# Mutations in an antibody Fv modeled against the mRNA interferase MqsR

Target, bacterial MqsR: MEKNKPHCPLQRVKELISEGRFNMTKTATASAAALDFTEEAVMQELLALNRGEFYKSMTTYNNHKVWQDVYRHASAVGMLYVKLTVIEDVLLVSFKELKNDLS

Starting Fv, with heavy chain (HC) and light chain (LC) each numbered sequentially: VH: QVQLQESGPGLVKPSQTLSLSCTVSGGSISSSSNAWSWIRQYPGKGLEWIGYIIAGRGTIYNPSLKSRITISQHTSENQFSLKLNSVTVADTAVYYCARVQFTDDLVVILDIWGQGTMVTVSS VL: QSVLTQPPSASGSPGQSVTISCTGTSSEVSEDNLVSWYQHHPGKAPKLIISENSIRSSGVPDRFSGSKSGNTASLTVSGLQAEDEAEYYCSSTIGELRVVFGGGTKLTVL

In silico complex, binder last:
């Protein structure tokens, strides 16, 4: 499922990250490392997100009760596809190069 | 290699608080790639998930136990803990700790477990 | 009643194949649900053997395989060996990343 509004306000996402309330999936960890991002550098990119970069909110196929907010983020290394959810803490689900066919 | 070890009292009286610790070795409790879970197995029955703690703060609890549970991270000891309040005989079980990882499809997996510790609730 | 239903027992002779089912019986579990499998020898730590229906964990022999059709996931143990005698639990993620387990299946090697 998809919607055009953030499920979690970006201000709240940034508050949680600033408090160290941040996790990454296995895939996000590997993708960030492949782009030469340290965990600290990833957190700095998330703190640099802006509302205009919001793309959509979406659920997974296997669970329609968990919403993920997607940002198309301009960074020094190019455009990034950033997908995150907030369940108590921020969980970074995707952190990878934005390609033309990413949805 | 990451290993987990449960510790705590084997016998607890009814109405008291059950307190257990899990010591993590070969890795850091505060890694943002992991979360840390408690699970229990009743005598002669199956597994019941209790809850997990994410990156030292966020907790997700089994709704049936939520009012009685506290899971905490203790970074200086490289440990996380379970407190279960107001125990009864029904809380008699083997208690396990486990490492949580999240897949990119947001599946929660428990990829490394401790050996378990038996807790008996009895007068 | 369990959110995930497993037969309480299964058995097979050495060298045969055994299939253990795990069926979602609650509205909290969709047909697109992803299932994990854990092996538990009593007195030892449980072990994750299959994730996301079919992905074997590192070090798990390929005679262990998983599949899913509709609401039913299946764990198949081929070439059955004595050490496969254990309890097997399916597991799923529901709601806001909560974990549920099936009731478990005691596999006996005859």
């Amino acid at each position: 499922m998809e919607k055009n509004k953030p499920h979690c306000p970006l201000q709240r996402v940034k508050e949680l990250i600033s408090e160290g309330r941040f996790n990454m999936t296995k895939t996000a960890t590997a993708s960030a490392a492949a782009l030469d991002f340290t965990e600290e550098a990833v957190m700095q990119e998330l703190l640099a997100l802006n509302r205009g970069e919001f793309y959509k909110s979406m659920t997974t196929y296997n669970n329609h009760k968990v919403w993920q907010d997607v940002y198309r983020h301009a960074s020094a290394v190019g455009m990034l596809y950033v997908k995150l959810t907030v369940i108590e803490d921020v969980l970074l689900v995707s952190f990878k190069e934005l390609k033309n066919d990413l949805s | 290699q990451v290993q987990l070890q449960e510790s705590g009292p084997g016998l607890v009286k009814p109405s008291q608080t059950l307190s257990l610790s899990c010591t993590v070795s070969g890795g850091s409790i505060s890694s943002s790639s992991n979360a840390w879970s408690w699970i229990r197995q009743y005598p002669g029955k199956g597994l019941e998930w209790i809850g997990y703690i994410i990156a030292g703060r966020g907790t997700i609890y089994n709704p049936s136990l939520k009012s009685r549970i506290t899971i905490s991270q203790h970074t200086s000891e490289n440990q996380f803990s379970l407190k279960l309040n107001s125990v009864t005989v029904a809380d008699t079980a083997v208690y396990y700790c486990a490492r949580v990882q999240f897949t990119d499809d947001l599946v929660v997996i428990l990829d490394i477990w401790g050996q378990g510790t038996m807790v008996t609730v009895s007068s | 009643q369990s959110v995930l239903t497993q037969p309480p027992s299964a058995s097979g002779s050495p060298g045969q194949s055994v299939t253990i089912s795990c069926t979602g019986t609650s509205s909290e579990v969709s047909e697109d649900n992803l299932v994990s499998w854990y092996q538990h020898h009593p007195g030892k730590a449980p072990k994750l053997i299959i994730s996301e229906n079919s992905i074997r964990s590192s070090g798990v022999p390929d005679r262990f395989s998983g599949s899913k059709s509709g609401n039913t996931a299946s764990l198949t143990v081929s070439g059955l060996q004595a050490e496969d005698e254990a309890e097997y639990y399916c597991s799923s993620t529901i709601g806001e990343l909560r974990v549920v387990f099936g009731g478990g299946t005691k596999l006996t090697v005859l």

All structures and binding effects described here were computed, and none has been checked by experiment.

## Variant 1: HC D105S and LC I94V

HC D105 in CDR-H3 hydrogen-bonded to target N62 through its backbone, and LC I94 in CDR-L3 grazed target N63. Computed binding was essentially unchanged, and the starting design remained the baseline. HC S105 kept the backbone bond, suggesting that the carboxylate was dispensable. LC V94 made no stable contact, while HC D104 lost a hydrogen bond to target T27 and LC D32 gained packing on target Y61.

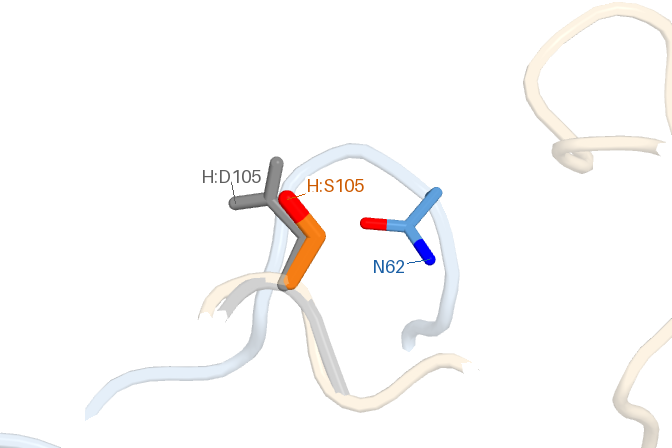
HC D105S beside target N62, with the old side chain in gray, the new one in orange and target residues in blue. Only one of the repeated predictions is pictured each time, with dashes for its possible hydrogen bonds; the text follows the consensus of the predictions, so the two can differ.

## Variant 2: HC S33Y and LC S30Y

HC S33 in CDR-H1 lightly touched target N23, M24 and T29, whereas LC S30 in CDR-L1 had no stable contact. The pair scored below the baseline and was dropped. HC Y33 packed against target M24, T29 and E39, and LC Y30 against target N63 and H64. These added contacts did not explain the decline.

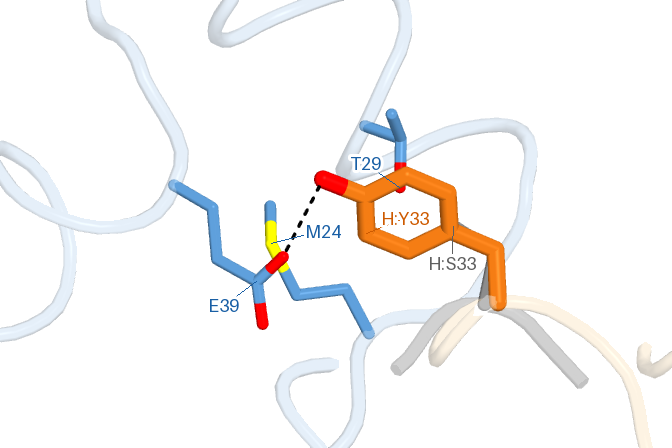
HC S33Y with target M24, T29 and E39.

## Variant 3: HC L106M and LC L97M

HC L106 in CDR-H3 rested on target Q68 and V93, and LC L97 in CDR-L3 on target V66 and I87. The calculation strongly disfavored the methionines, so both leucines stayed. No reliable complex was obtained. Branched leucine may have fitted this largely hydrophobic strand surface better than flexible methionine at one or both sites.

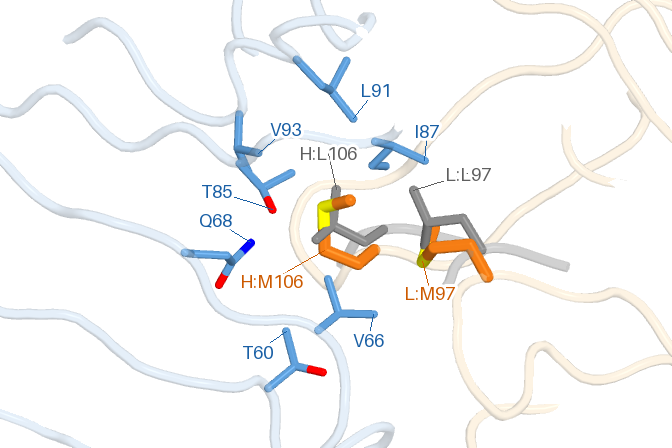
HC L106M and LC L97M with target T60, V66, Q68, T85, I87, L91 and V93.

## Variant 4: HC V107L and LC G95Y

HC V107 in CDR-H3 brushed target N62, and the backbone of LC G95 in CDR-L3 hydrogen-bonded to target N63. Computed binding went down sharply, and the variant was discarded. Its binding mode was uncertain. Glycine permits backbone angles that other residues resist, so tyrosine may have distorted the loop, although HC L107 could also have contributed.

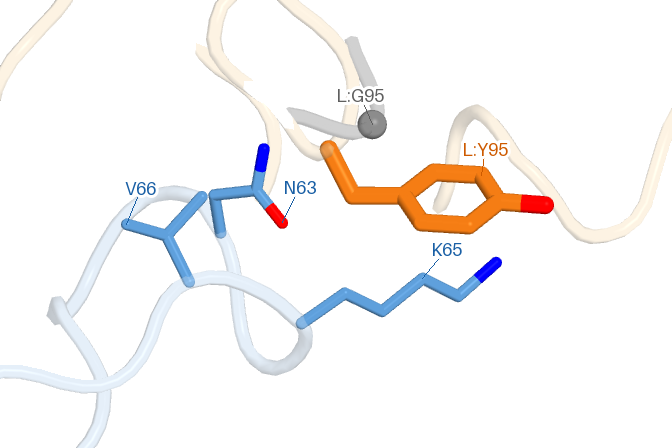
LC G95Y near target N63, K65 and V66.

## Variant 5: HC S32D, F102L and D104Y with LC L34F

HC S32 in CDR-H1 hydrogen-bonded to target E39 and the M24 backbone. In CDR-H3, HC F102 packed on target T25 and L91 and paired backbones with K26, while HC D104 hydrogen-bonded to target T27. LC L34 in CDR-L1 lay against target N62. The set was computed to be very unfavorable and was not kept. The complex could not be modeled with confidence. Repulsion between HC D32 and target E39 was one plausible cause, and loss of the HC F102 ring another.

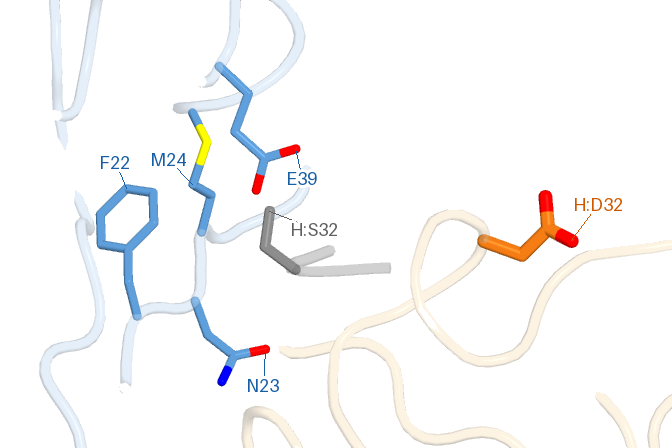
HC S32D, overlaid on the baseline pose, with target F22, N23, M24 and E39.

## Variant 6: HC S32L, N34Y and R57Y with LC L97F

HC S32 bonded to target M24 and E39, and nearby HC N34 grazed target N23. HC R57 in CDR-H2 formed a salt bridge with target E19 and packed on R21, while LC L97 covered target V66 and I87. This variant scored far below the baseline and was rejected. No dependable pose emerged. Lost polar bonds or crowding by the new side chains could have been responsible.

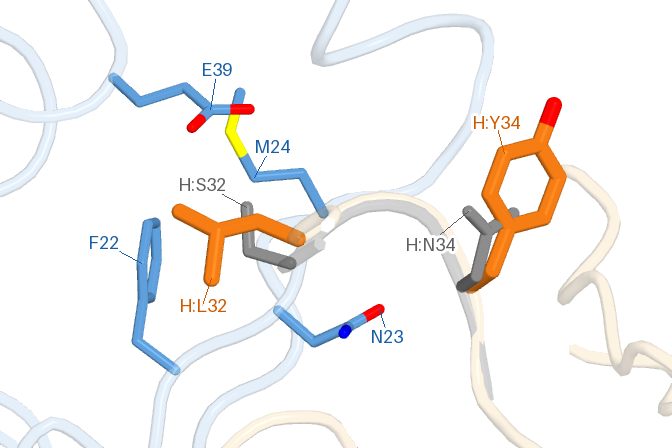
HC S32L and N34Y with target F22, N23, M24 and E39.

## Variant 7: HC S33P and G58R

HC S33 lay at the edge of target N23, M24 and T29, and the backbone of HC G58 in CDR-H2 hydrogen-bonded to target D89. The pair was heavily disfavored by the calculation, leaving the baseline in place. HC P33 made only glancing contacts, HC R58 packed on target E88, and HC R57 gained a salt bridge with target D89. However, the backbone bonds from HC S32 to target M24 and from HC D105 to target N62 disappeared, as did HC I60 packing on target I87. Either mutation may have shifted the loops.

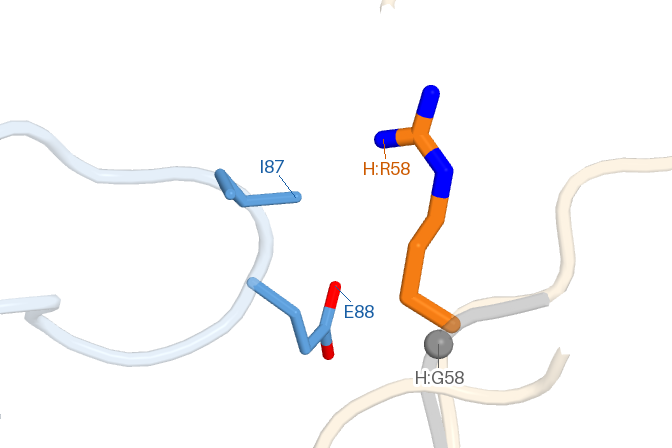
HC G58R with target I87 and E88, the old binder overlaid on the new pose.

## Variant 8: HC S32R and LC G95D

HC S32 hydrogen-bonded to target M24 and E39, and LC G95 to target N63. Computed binding went down, and the pair was set aside. HC R32 kept the M24 bond and reached the backbones of target G20 and F22. LC D95 formed a salt bridge with target K65 but lost the N63 bond. The nearby contacts of HC D105 with target N62 and LC E96 with target I87 also vanished, suggesting that the cost arose around CDR-L3.

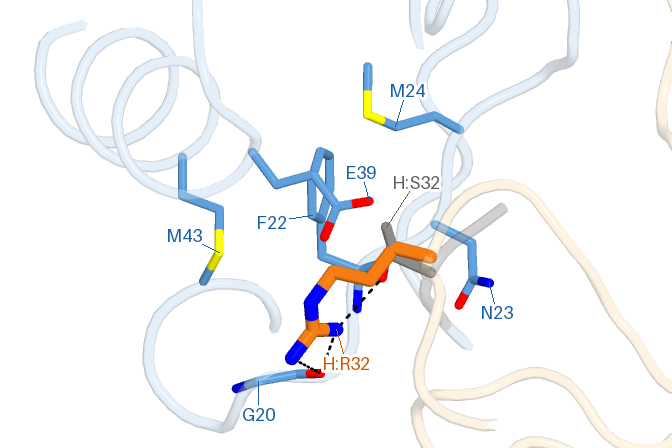
HC S32R with target G20, F22, N23, M24, E39 and M43.

## Variant 9: HC N34H, G56Y, D104N and I109M

HC N34 grazed target N23, and HC D104 packed on and hydrogen-bonded to target T27. HC G56 in CDR-H2 and HC I109 in CDR-H3 had no stable contacts. The combination scored above the baseline and replaced it. HC H34 made a backbone hydrogen bond to target N23, and HC N104 stayed on target T27 while bonding to S94 instead. HC Y56 and M109 only skimmed the target. HC L106 gained packing on target V66, although HC G58 lost its bond to target D89. A neutral amide may have been easier to bury than aspartate, but no single mutation could be credited.

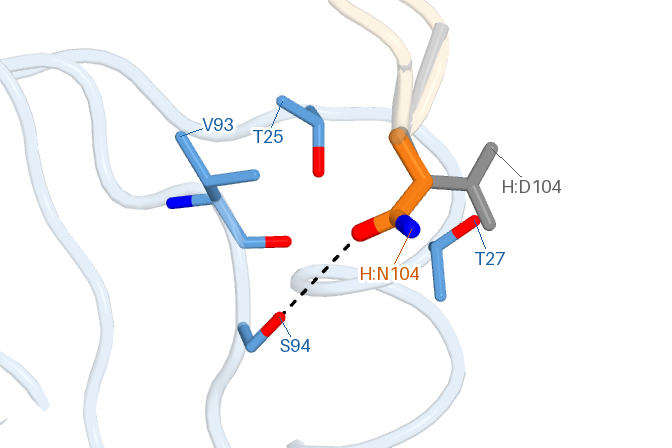
HC D104N with target T25, T27, V93 and S94.

## Variant 10: HC S33G and G58S with LC N33S and L34I

In the new baseline, HC S33 hydrogen-bonded to target T29, and HC G58 lightly touched target E88 and D89. LC N33 grazed target N62, on which LC L34 packed. The calculation found the set highly unfavorable, and it was dropped. The LC contacts persisted, HC S58 packed on target E88 and D89, and HC G33 bonded through its backbone to target N23. HC S32, however, lost its contacts with target F22 and N23 and its backbone bond to M24, possibly because the adjacent glycine loosened CDR-H1.

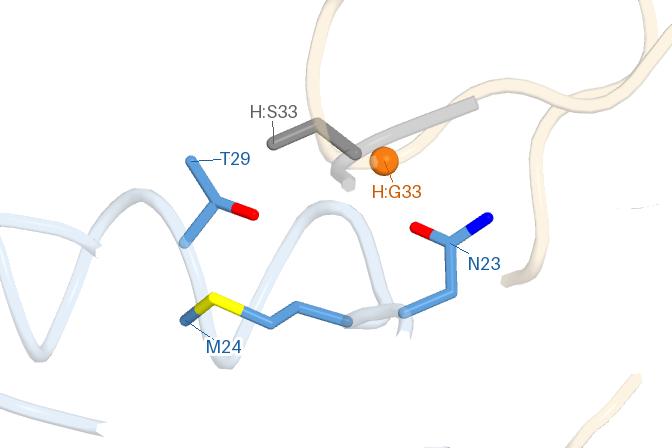
HC S33G with target N23, M24 and T29.

## Variant 11: HC F102Q and L106V with LC L34I and E96G

HC F102 engaged target T25, K26 and L91, and HC L106 spanned target T60, V66, Q68 and V93. LC L34 packed on target N62, and LC E96 in CDR-L3 on target I87. Computed binding dropped steeply, so none was retained. The model gave no trustworthy arrangement. Polar glutamine and shorter valine may have left the hydrophobic surface poorly covered, though the LC mutations could have shared the cost.

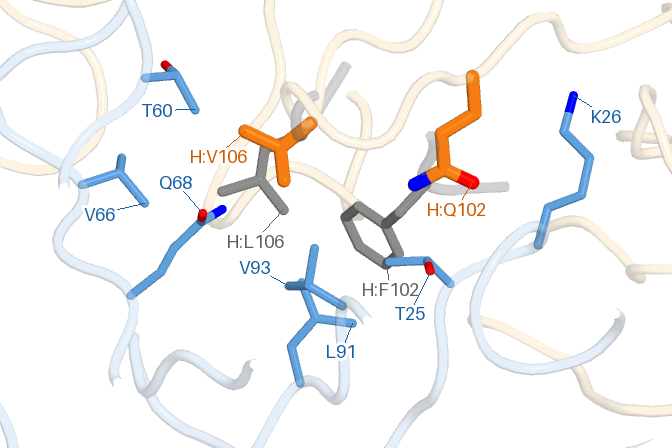
HC L106V and F102Q with target T25, K26, T60, V66, Q68, L91 and V93.

## Variant 12: HC S32R

HC S32 packed on target F22 and E39 and hydrogen-bonded to N23, M24 and E39. On its own, the arginine was favored by the calculation and entered the baseline. It preserved the backbone bonds to target N23 and M24, formed a salt bridge with E39, and bonded to the G20 and F22 backbones. Its length and positive charge probably suited these acceptors. This pointed to LC G95D as the liability in variant 8, although the baselines differed.

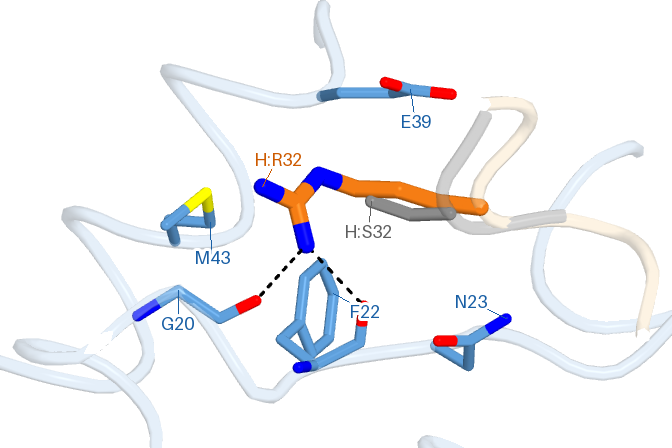
HC S32R with target G20, F22, N23, E39 and M43.

## Variant 13: HC T59A and LC G95D

HC T59 in CDR-H2 had marginal contact with target E88, and LC G95 made its backbone bond to target N63. The pair scored well below the baseline and was discarded. Its placement on the target was unresolved. Together with variants 4 and 8, this suggested a need for glycine at LC 95, though that position was never mutated alone.

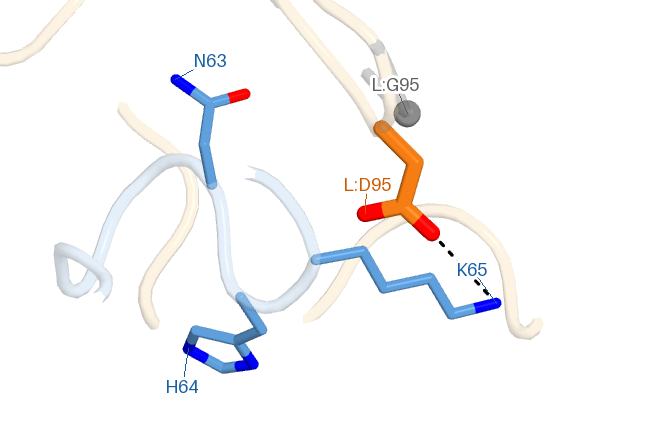
LC G95D with target N63, H64 and K65.

## Variant 14: HC R32S, R57E and N104D with LC S57P

HC R32 engaged target G20, F22, N23, M24 and E39. HC R57 formed a salt bridge with target E19 near the like-charged R21, and HC N104 contacted target T27 and S94. LC S57 in CDR-L2 had no stable contact. Computed binding went down markedly, and the baseline stood. No credible complex was predicted. Reverting HC R32 presumably forfeited its benefit, and HC E57 may have been repelled by target E19.

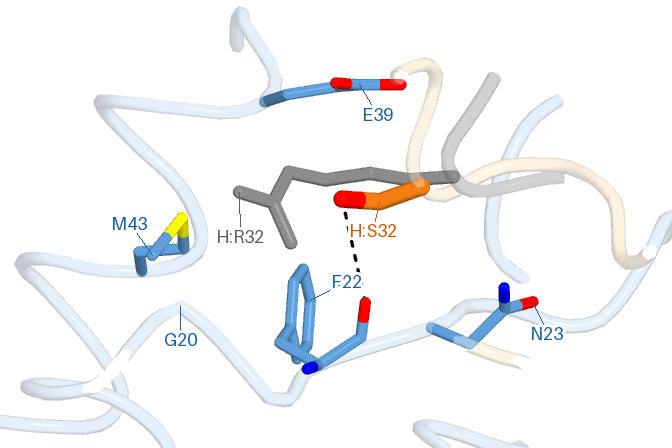
HC R32S with target G20, F22, N23, E39 and M43.

## Variant 15: HC Y56S

HC Y56 made only a slight contact with target G20. The serine variant scored about level with the baseline, which kept tyrosine. HC S56 packed on target R21. The aromatic ring therefore seemed unnecessary at this peripheral site.

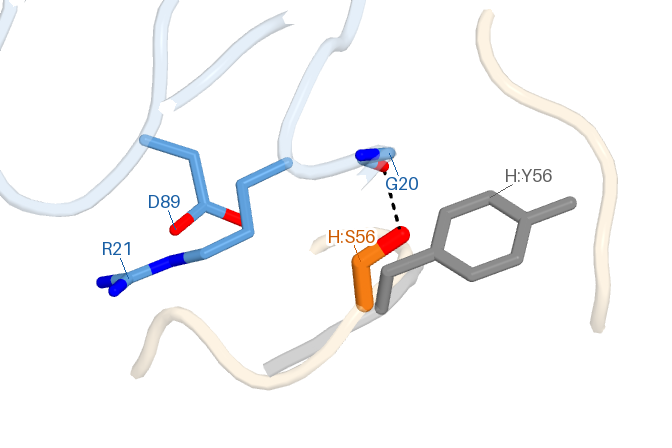
HC Y56S with target G20, R21 and D89.

## Variant 16: HC S33Q and LC D32N

HC S33 grazed target N23, M24 and T29, while LC D32 in CDR-L1 packed on and hydrogen-bonded to target Y61. Computed binding went up, and both mutations joined the baseline. HC Q33 packed on target T29, and LC N32 kept both interactions with target Y61. Glutamine may have supplied reach without the bulk of tyrosine, and asparagine may have lowered the cost of burying a charge, but their effects were not separated.

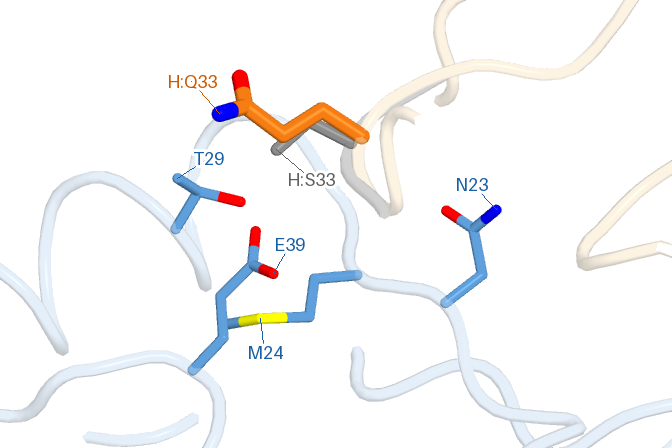
HC S33Q with target N23, M24, T29 and E39.

## Variant 17: HC T59V, L106V and V107I with LC L97I

HC T59 and V107 brushed target E88 and N62, respectively. HC L106 covered target T60, V66, Q68 and V93, and LC L97 covered target V66 and I87. The calculation strongly disfavored the set, and it was not adopted. HC V59 and LC I97 kept similar contacts, but HC V106 moved to target N63 and L91, and HC I107 packed on target N63. The backbone bonds from HC F102 to target K26 and from HC D105 to target N62 were lost. The β-branched residues probably rearranged CDR-H3 at a cost that new contacts did not offset.

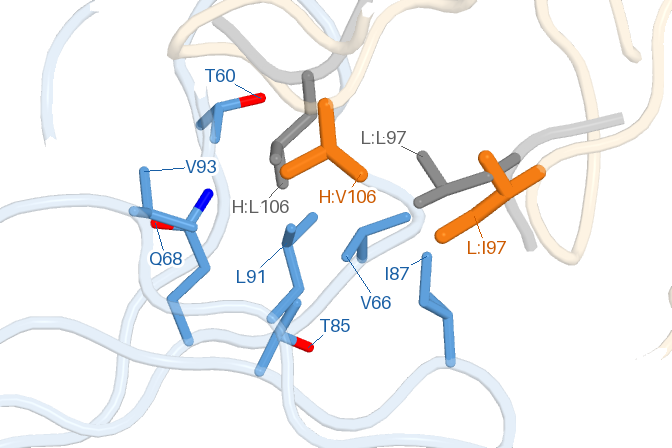
HC L106V and LC L97I with target T60, V66, Q68, T85, I87, L91 and V93.

## Final design

Variant 16 was the best overall, with a confidently modeled interface and computed binding far above that of the starting Fv. It carried HC S32R, S33Q, N34H, G56Y, D104N and I109M, together with LC D32N.

Final sequence: VH: QVQLQESGPGLVKPSQTLSLSCTVSGGSISSRQHAWSWIRQYPGKGLEWIGYIIAYRGTIYNPSLKSRITISQHTSENQFSLKLNSVTVADTAVYYCARVQFTNDLVVMLDIWGQGTMVTVSS VL: QSVLTQPPSASGSPGQSVTISCTGTSSEVSENNLVSWYQHHPGKAPKLIISENSIRSSGVPDRFSGSKSGNTASLTVSGLQAEDEAEYYCSSTIGELRVVFGGGTKLTVL

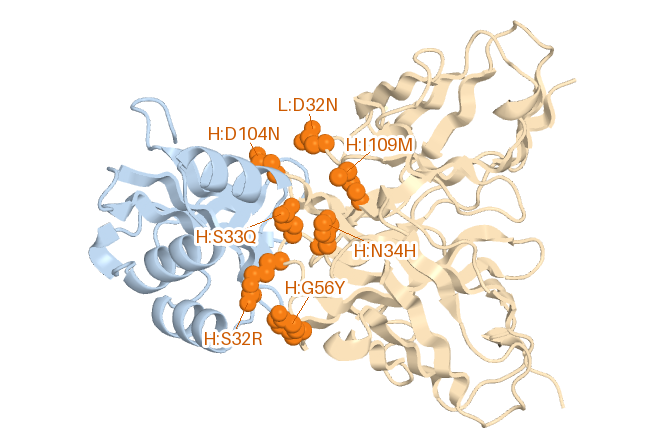
The final complex, with the target in pale blue, the Fv in pale orange and side chains that differ from the start as orange spheres.

## What the predictions favored against MqsR

The predictions favored a long, positively charged side chain at HC 32, reaching the target G20 and F22 backbones beside E39. Arginine there was the only individually isolated gain, although its salt bridge was absent from the final model. Neutral amides at HC 33, HC 104 and LC 32, facing target T29, T27 and Y61, were favored in combinations, as was histidine at HC 34.

Hydrophobic packing came from HC F102 on target T25 and L91, HC L106 on target T60, V66, Q68 and V93, and LC L97 on target V66 and I87, supported by HC I60 on target I87. The predictions favored retaining the aromatic ring and both leucines, although these were only mutated alongside other residues. They also favored preserving the backbone bonds from HC 32, HC 102, HC 105 and LC G95 to target M24, K26, N62 and N63, respectively. HC 56 and HC 105 tolerated serine.

Disfavored variants included those that replaced glycine at LC 95 or HC 58, put proline, glycine or tyrosine at HC 33, or placed acidic residues near target E19 or E39. New packing or salt bridges did not rescue computed binding when those backbone bonds were lost.